The target is an ASCH domain-containing protein.

Target sequence: MADLHLALKGEYFDAIKAGTKTEEYRLCTPYWMKRLASPFGLYDRIVLTRGYPHHDDADRRLVLPWQGYTIKQITHPHFGPDPVTVYAIGVRIDDMGHR

Starting antibody Fv, numbered sequentially along each chain: VH: EVQLVESGGGLVQPGGSLRLSCAASGFYFNLFTMNWVRQAPGKGLEWVGEINIKWKGYTTHYAESVKGRFTISRDDSKNSLYLQMNSLKTEDTAVYYCARDSADFDFYDEDEDLKAPWGQGTTVTVSS VL: DIVMTQTPLSLSVTPGQPASISCKSSQSLLKTKTDNYLNWVLQKPGQSPQRLIYEADSRDSGVPDRFSGSGSGTDFTLKISRVEAEDVGVYYCMQERTPKTFGQGTKLEIK

The two are predicted to dock like this:
């Protein structure tokens, strides 16, 4: 029905595609609350891209089932020593999902 | 909405000093490396320098043409970037732009964090 | 400093025809296997510069798909498949190692 589209830098896109990055974070802001919570937060799939590729460029697009999100506190060098609260969006490559 | 607004340009004599400001809004300013870029009349773009974030030590780098004369600083509490220009030369005459790097970390506030926005520029004229 | 060399420096194109701009760096810009420290920036007449392409080949939001970037290492190309009147301006390649440097610019005009 609806897809969540996220454009990424190549490093993070490649890590998700390789399976080494299993969560994509977004800060808990009013913008992300609107996109992730009802009534607008129901998605069938998440579509990850390196930039805004042509629709034919499958190497720059990764389509996953929507896996929901959790709310976490994380630390990151860009935020200093104090934890920040994020939406942790699931972006796992599902080995069991090969059908 | 991400905005970068430069101010402080004007006419100054050679050897003089001028301080430019860039007011930032619509994003978490403290998370981004900030840049100054200039463009002399009828010429191309020239990177002037950058200042990194607090947790990377506010490290600065400069183009050789301005090293020792220009100082970049920031005040994260005021969402402001500064360029102190000393010992100005006629070849420093340019429009000066404030520019934000895109995010280089693995999470974002908004899709706007991938963008690399530029301000509108402020004009500095160094003339006798 | 890494020297960025653009060719051509000026380009006059009939609307609807393709355009191609070359950018060469004096040092490798490889960041990862597939990413490069290379952006393409457009400055339209009377406007501030705006980024079109990041990481050599990733289009920014709102950039028409007639723009494409390619290349790796030291040789990069920006292509416009069908030039339109709104595409006029000066195109710069820019590398993001420190210190950052721009190419000389390529002025695109409509014939």
């Amino acid at each position: 029905m609806a897809d969540l589209h996220l454009a990424l830098k190549g490093e993070y896109f490649d890590a998700i595609k390789a399976g080494t990055k299993t969560e994509e974070y977004r800060l808990c802001t009013p913008y992300w609350m609107k996109r992730l919570a009802s009534p607008f937060g129901l998605y069938d799939r998440i579509v990850l891209t390196r930039g805004y590729p042509h629709h034919d460029d499958a190497d720059r697009r990764l389509v996953l089932p929507w896996q929901g999100y959790t709310i976490k506190q994380i630390t990151h060098p860009h935020f200093g020593p104090d934890p920040v609260t994020v939406y942790a969006i699931g972006v796992r490559i599902d080995d069991m999902g090969h059908r | 909405e991400v905005q970068l607004v430069e101010s402080g340009g004007g006419l100054v004599q050679p050897g003089g000093s001028l301080r430019l400001s860039c007011a930032a809004s619509g994003f978490y300013f403290n998370l981004f490396t900030m840049n100054w870029v200039r463009q002399a009349p009828g010429k191309g773009l020239e990177w002037v320098g950058e200042i990194n974030i607090k947790w990377k030590g506010y490290t600065t780098h400069y183009a050789e043409s301005v090293k020792g004369r220009f100082t970049i600083s920031r005040d994260d509490s005021k969402n402001s970037l500064y360029l102190q220009m000393n010992s100005l030369k006629t070849e420093d005459t340019a429009v000066y732009y404030c520019a934000r790097d895109s995010a280089d970390f693995d999470f974002y506030d908004e899709d706007e964090d991938l963008k690399a926005p530029w301000g509108q520029g402020t004009t500095v004229t160094v003339s006798s | 400093d890494i020297v960025m060399t653009q060719t051509p420096l000026s380009l006059s194109v009939t609307p609807g025809q393709p355009a191609s701009i070359s950018c060469k760096s004096s040092q490798s810009l490889l960041k990862t296997k597939t990413d490069n420290y290379l952006n393409w920036v457009l400055q339209k007449p009377g406007q501030s510069p705006q980024r079109l392409i990041y990481e050599a080949d990733s289009r920014d939001s709102g950039v028409p798909d007639r723009f494409s970037g390619s290349g790796s290492g030291t040789d990069f190309t920006l292509k416009i498949s069908r030039v339109e009147a709104e595409d006029v301006g000066v195109y710069y390649c820019m590398q993001e190692r420190t210190p950052k440097t721009f190419g000389q610019g390529t002025k695109l005009e409509i014939k």

All structures and outcomes here are computational predictions, and none has been confirmed by experiment.

## Trial 1: heavy-chain S102Y+D104M

In CDR-H3, S102 hydrogen-bonds to target K9, while D104 only grazes the target. The model says S102Y+D104M weakens the interface, so the starting design remains the reference, the best design so far. The variant cannot be placed reliably, leaving its contacts and the responsible swap unknown.

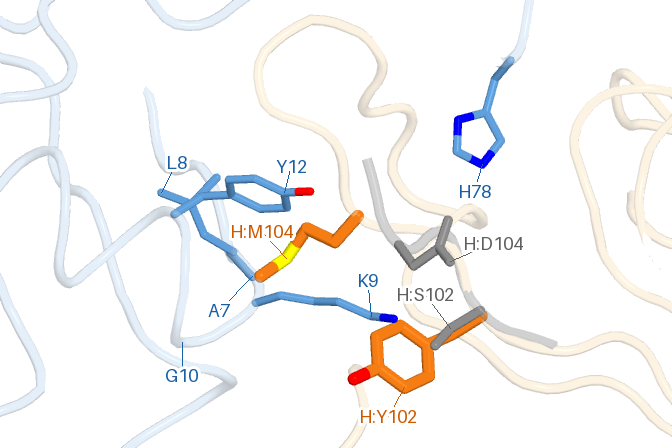
Heavy-chain S102Y+D104M overlaid on the reference pose near target K9, Y12 and H78, with old side chains gray, new ones orange and target residues blue. The close-ups each come from a single predicted structure, whose polar contacts are dashed; the discussion ignores those that don't recur across predictions.

## Trial 2: heavy-chain E110T

E110, also in CDR-H3, rests against target Y31. Predicted binding after E110T is stronger, and the variant becomes the reference. Threonine keeps the same contact, so the gain has no evident structural explanation, although a short, uncharged side chain may suit the ring better.

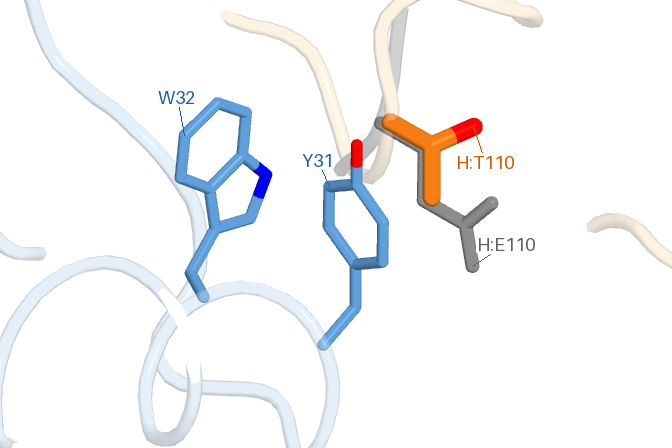
Heavy-chain E110T beside target Y31 and W32.

## Trial 3: heavy-chain D106S+Y108L

D106 touches target Y12 and forms a salt bridge with K21; heavy-chain Y108 lies against target R26 and hydrogen-bonds to the K9 backbone. The D106S+Y108L variant should bind about as well as the reference, which stays. Serine now bonds to the target backbone region at R26, while leucine meets target L27 and makes a backbone hydrogen bond to W32. These gains may offset the lost contacts.

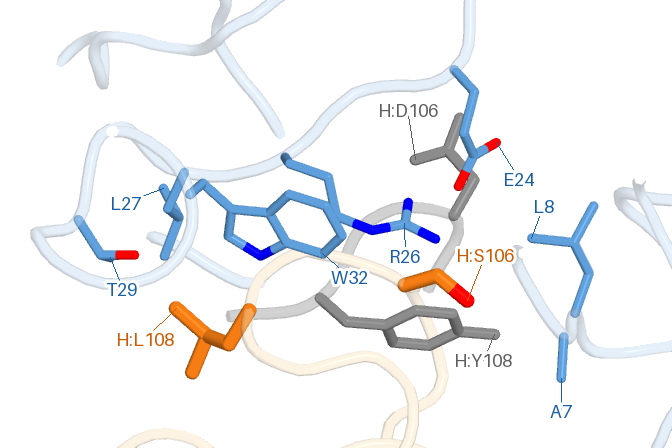
Heavy-chain D106S+Y108L near target R26, L27 and W32.

## Trial 4: heavy-chain Y108F+D109P

Y108 again starts against target K9 and R26, and its neighbor D109 hydrogen-bonds to target T29 and W32. For binding, Y108F+D109P is predicted to be beneficial, and both swaps are kept. Phenylalanine retains R26 but loses the K9 bond, proline meets target L27, and both make backbone hydrogen bonds to W32. Heavy-chain D111 also gains target Y31. Proline may stiffen the loop in a useful shape, but the swaps are not tested separately here.

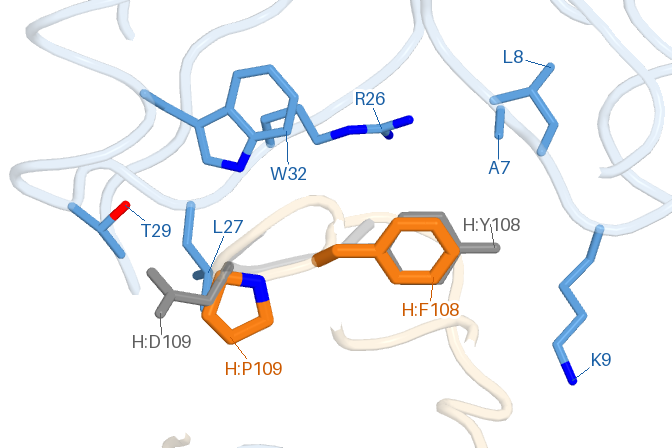
Heavy-chain Y108F+D109P near target K9, R26, L27, T29 and W32.

## Trial 5: light-chain D35V

In CDR-L1, D35 contacts target G10, bonds to the E11 backbone and pairs with R50, but lies near the negatively charged target D14. The model says D35V strengthens the interface, and it joins the reference. Valine keeps only G10, while light-chain T34 gains a backbone hydrogen bond to target R50. Relief of charge repulsion plausibly outweighs the lost polar contacts.

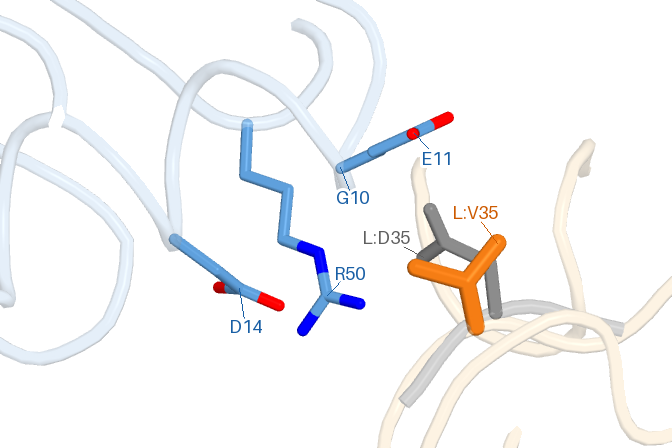
Light-chain D35V among target G10, E11, D14 and R50.

## Trial 6: heavy-chain F108L

F108 leans on target R26 and makes a backbone hydrogen bond to W32. Computed binding after F108L is about the same, so phenylalanine stays. Leucine preserves both contacts and adds a bond between its backbone and that of target L27, suggesting that an aromatic ring is dispensable.

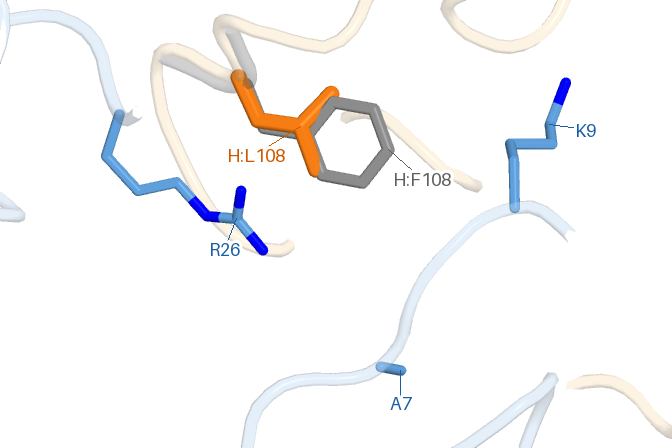
Heavy-chain F108L near target A7, K9 and R26.

## Trial 7: heavy-chain P109D + light-chain D60S

Heavy-chain P109 sits against target L27, with backbone hydrogen bonds to T29 and W32; light-chain D60, in CDR-L2, only skims target Y52. The P109D+D60S variant is expected to bind far less tightly than the reference and is dropped. Aspartate scarcely reaches the target, and heavy-chain D111 loses target Y31 and W32. Serine remains peripheral, so losing proline is the likelier cause, though it is not isolated.

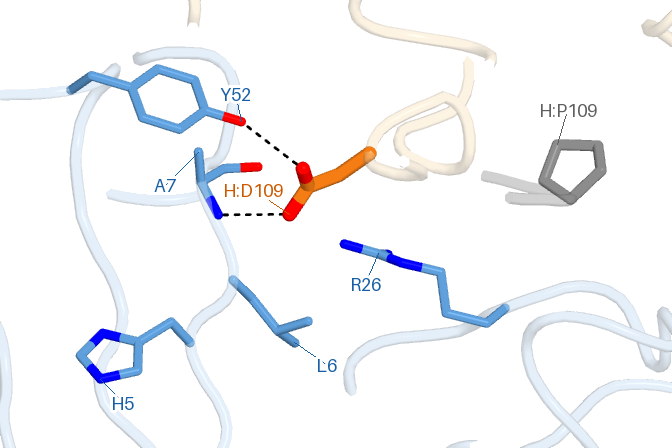
Heavy-chain P109D, with the old binder overlaid on the new pose, near target H5, L6, A7, R26 and Y52.

## Trial 8: light-chain R59Q

R59 in CDR-L2 bonds to target Y52, backbone to backbone. As far as predicted binding goes, R59Q is neutral, and arginine is retained. Glutamine makes the same bond, which probably depends little on the side chain.

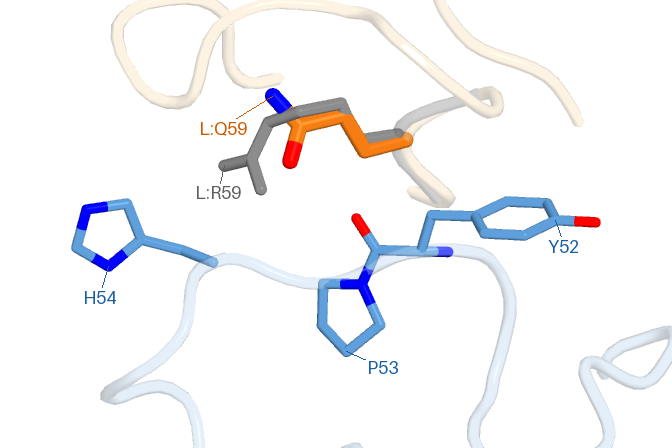
Light-chain R59Q beside target Y52, P53 and H54.

## Trial 9: heavy-chain F105N

F105 in CDR-H3 lies against target H78 and F79. The model says F105N leaves the interface about as strong, and the reference is unchanged. Asparagine only brushes target Y12 and H78, so the ring's packing appears to contribute little.

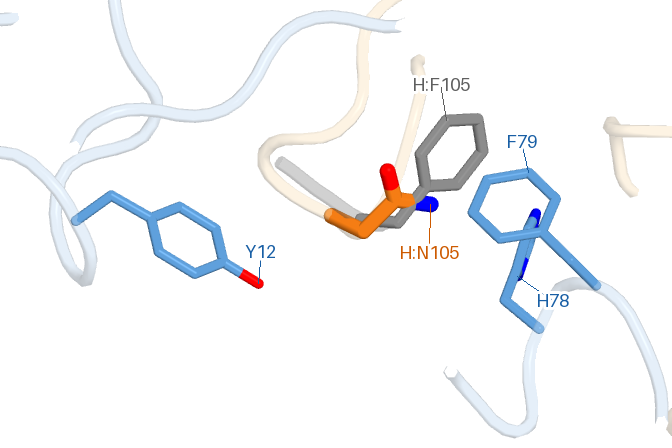
Heavy-chain F105N near target Y12, H78 and F79.

## Trial 10: light-chain V35A

V35 rests on target G10. Modelled binding after V35A is weaker, so valine stays. Alanine makes no consistent target contact, suggesting that this position needs enough bulk to reach G10 as well as freedom from charge repulsion.

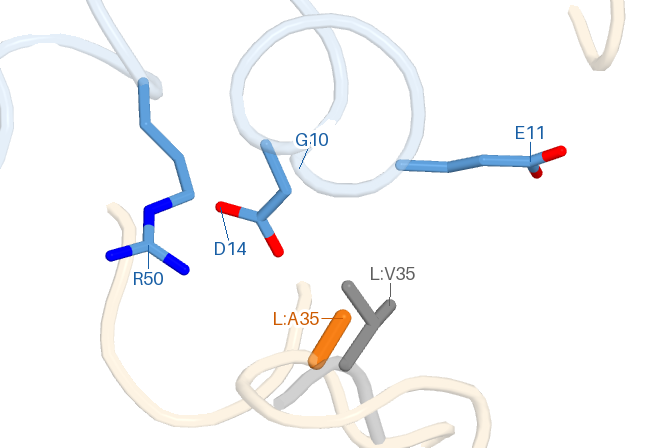
Light-chain V35A among target G10, E11, D14 and R50.

## Trial 11: heavy-chain F105L

F105, still against target H78 and F79, now becomes leucine. The variant should bind about as well as the reference and is not adopted. Leucine keeps both contacts and adds target H76. As with asparagine, the amount of packing here seems to matter little.

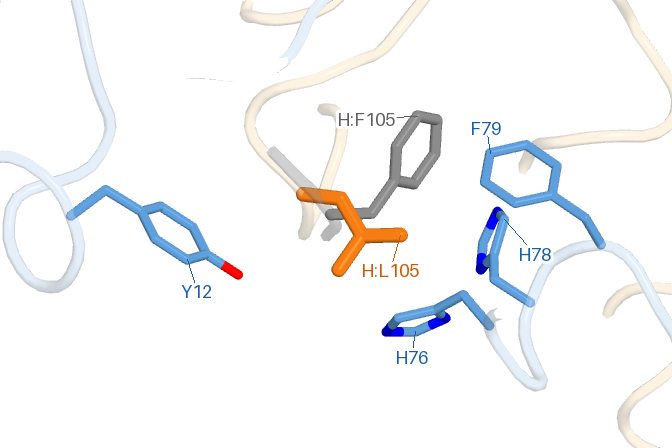
Heavy-chain F105L near target H76, H78 and F79.

## Trial 12: heavy-chain I53Q

I53 in CDR-H2 presses against target H78. For binding, I53Q is predicted to be detrimental, and isoleucine is kept. Glutamine hardly meets H78, heavy-chain L31 loses its backbone bond to that residue, and heavy-chain W55 loses target G80 and P81. The branched hydrophobic side chain may therefore support the whole patch.

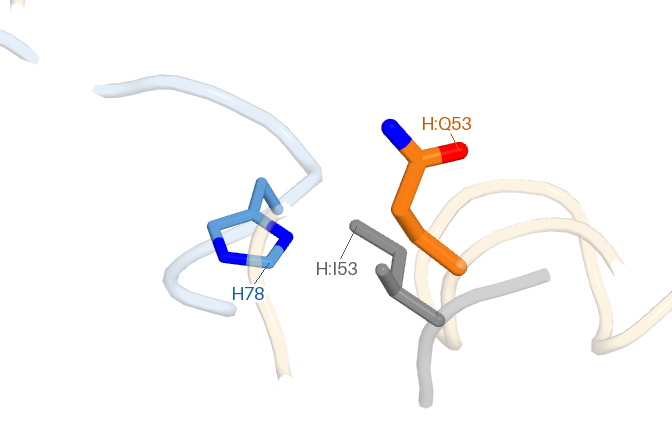
Heavy-chain I53Q beside target H78.

## Trial 13: heavy-chain W55A+D106S

W55 in CDR-H2 covers target H78 through P81, while heavy-chain D106 engages target Y12, K21 and R26. Predicted binding after W55A+D106S is weaker, and neither swap is kept. Alanine retains only H78, and serine only Y12. Since D106S is tolerated alongside Y108L, losing tryptophan's broad surface is the likelier cause, although either swap could contribute.

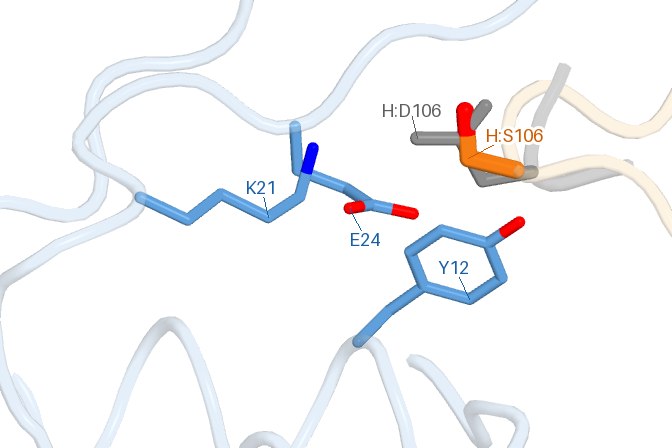
Heavy-chain D106S near target Y12, K21 and E24.

## Trial 14: heavy-chain D106E+F108I

D106 contacts target Y12, K21 and R26 and lies near the like-charged E24; heavy-chain F108 meets target R26 and W32. The D106E+F108I variant is expected to bind more tightly than the reference and replaces it. Glutamate keeps the K21 salt bridge and, despite the nearby negative charge, adds packing against target E24 and Y25 and a bond to the Y25 backbone. Isoleucine adds a backbone bond with target L27. Leucine makes that bond without benefit in trial 6, so glutamate's longer reach may matter more, but neither swap is isolated.

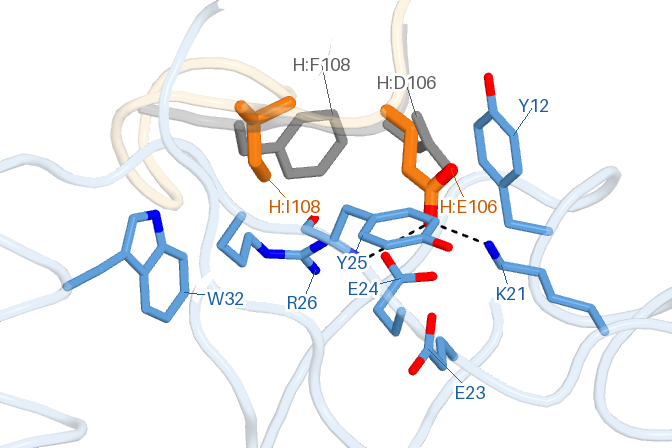
Heavy-chain D106E+F108I near target Y12, K21, E24, Y25, R26 and W32.

## Trial 15: heavy-chain E106L

E106 touches target Y12, E24 and Y25, with polar links to K21 and the Y25 backbone. The model says E106L weakens the interface, so glutamate stays. Leucine still meets Y12 and Y25 but makes neither polar link, suggesting that packing alone is insufficient.

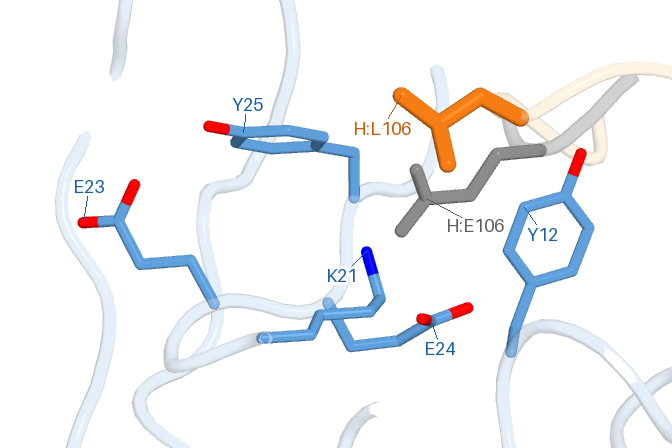
Heavy-chain E106L near target Y12, K21, E24 and Y25.

## The resulting design

The best design comes from trial 14 and carries heavy-chain D106E+Y108I+D109P+E110T and light-chain D35V. Its interface is modelled with confidence, and its predicted binding is far stronger than that of the start.

Final sequence: VH: EVQLVESGGGLVQPGGSLRLSCAASGFYFNLFTMNWVRQAPGKGLEWVGEINIKWKGYTTHYAESVKGRFTISRDDSKNSLYLQMNSLKTEDTAVYYCARDSADFEFIPTDEDLKAPWGQGTTVTVSS VL: DIVMTQTPLSLSVTPGQPASISCKSSQSLLKTKTVNYLNWVLQKPGQSPQRLIYEADSRDSGVPDRFSGSGSGTDFTLKISRVEAEDVGVYYCMQERTPKTFGQGTKLEIK

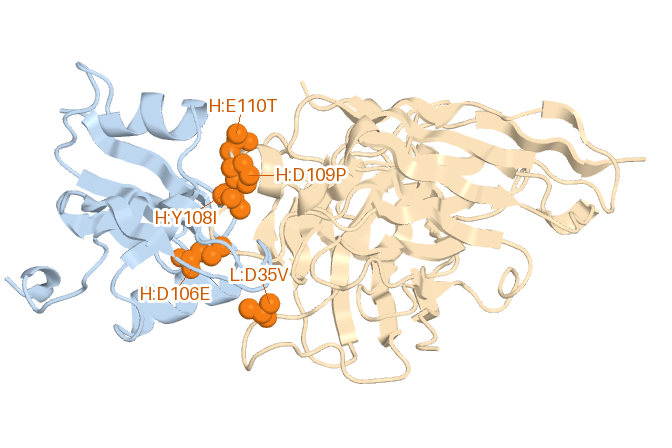
The final complex, with the target pale blue, the binder pale orange and side chains that differ from the start as orange spheres.

The predictions favor an interface centered on CDR-H3. Heavy-chain 106 does best as glutamate, reaching target K21 and Y25, followed by a hydrophobic residue at 108, proline at 109 and threonine at 110. The evidence for glutamate over aspartate, and for proline, comes from paired swaps. Heavy-chain F107 packs extensively but is never varied. In CDR-H2, the predictions favor hydrophobic I53 and probably bulky W55 against the target's H78–P81 loop. Light-chain 35 prefers an uncharged side chain large enough to reach target G10.

Heavy-chain 105 and light-chain 59 tolerate the swaps tried. The predictions argue against aspartate or alanine at light-chain 35, glutamine at heavy-chain 53, leucine at heavy-chain 106, enlarging heavy-chain 102 and 104 together and, probably, giving up the proline at heavy-chain 109.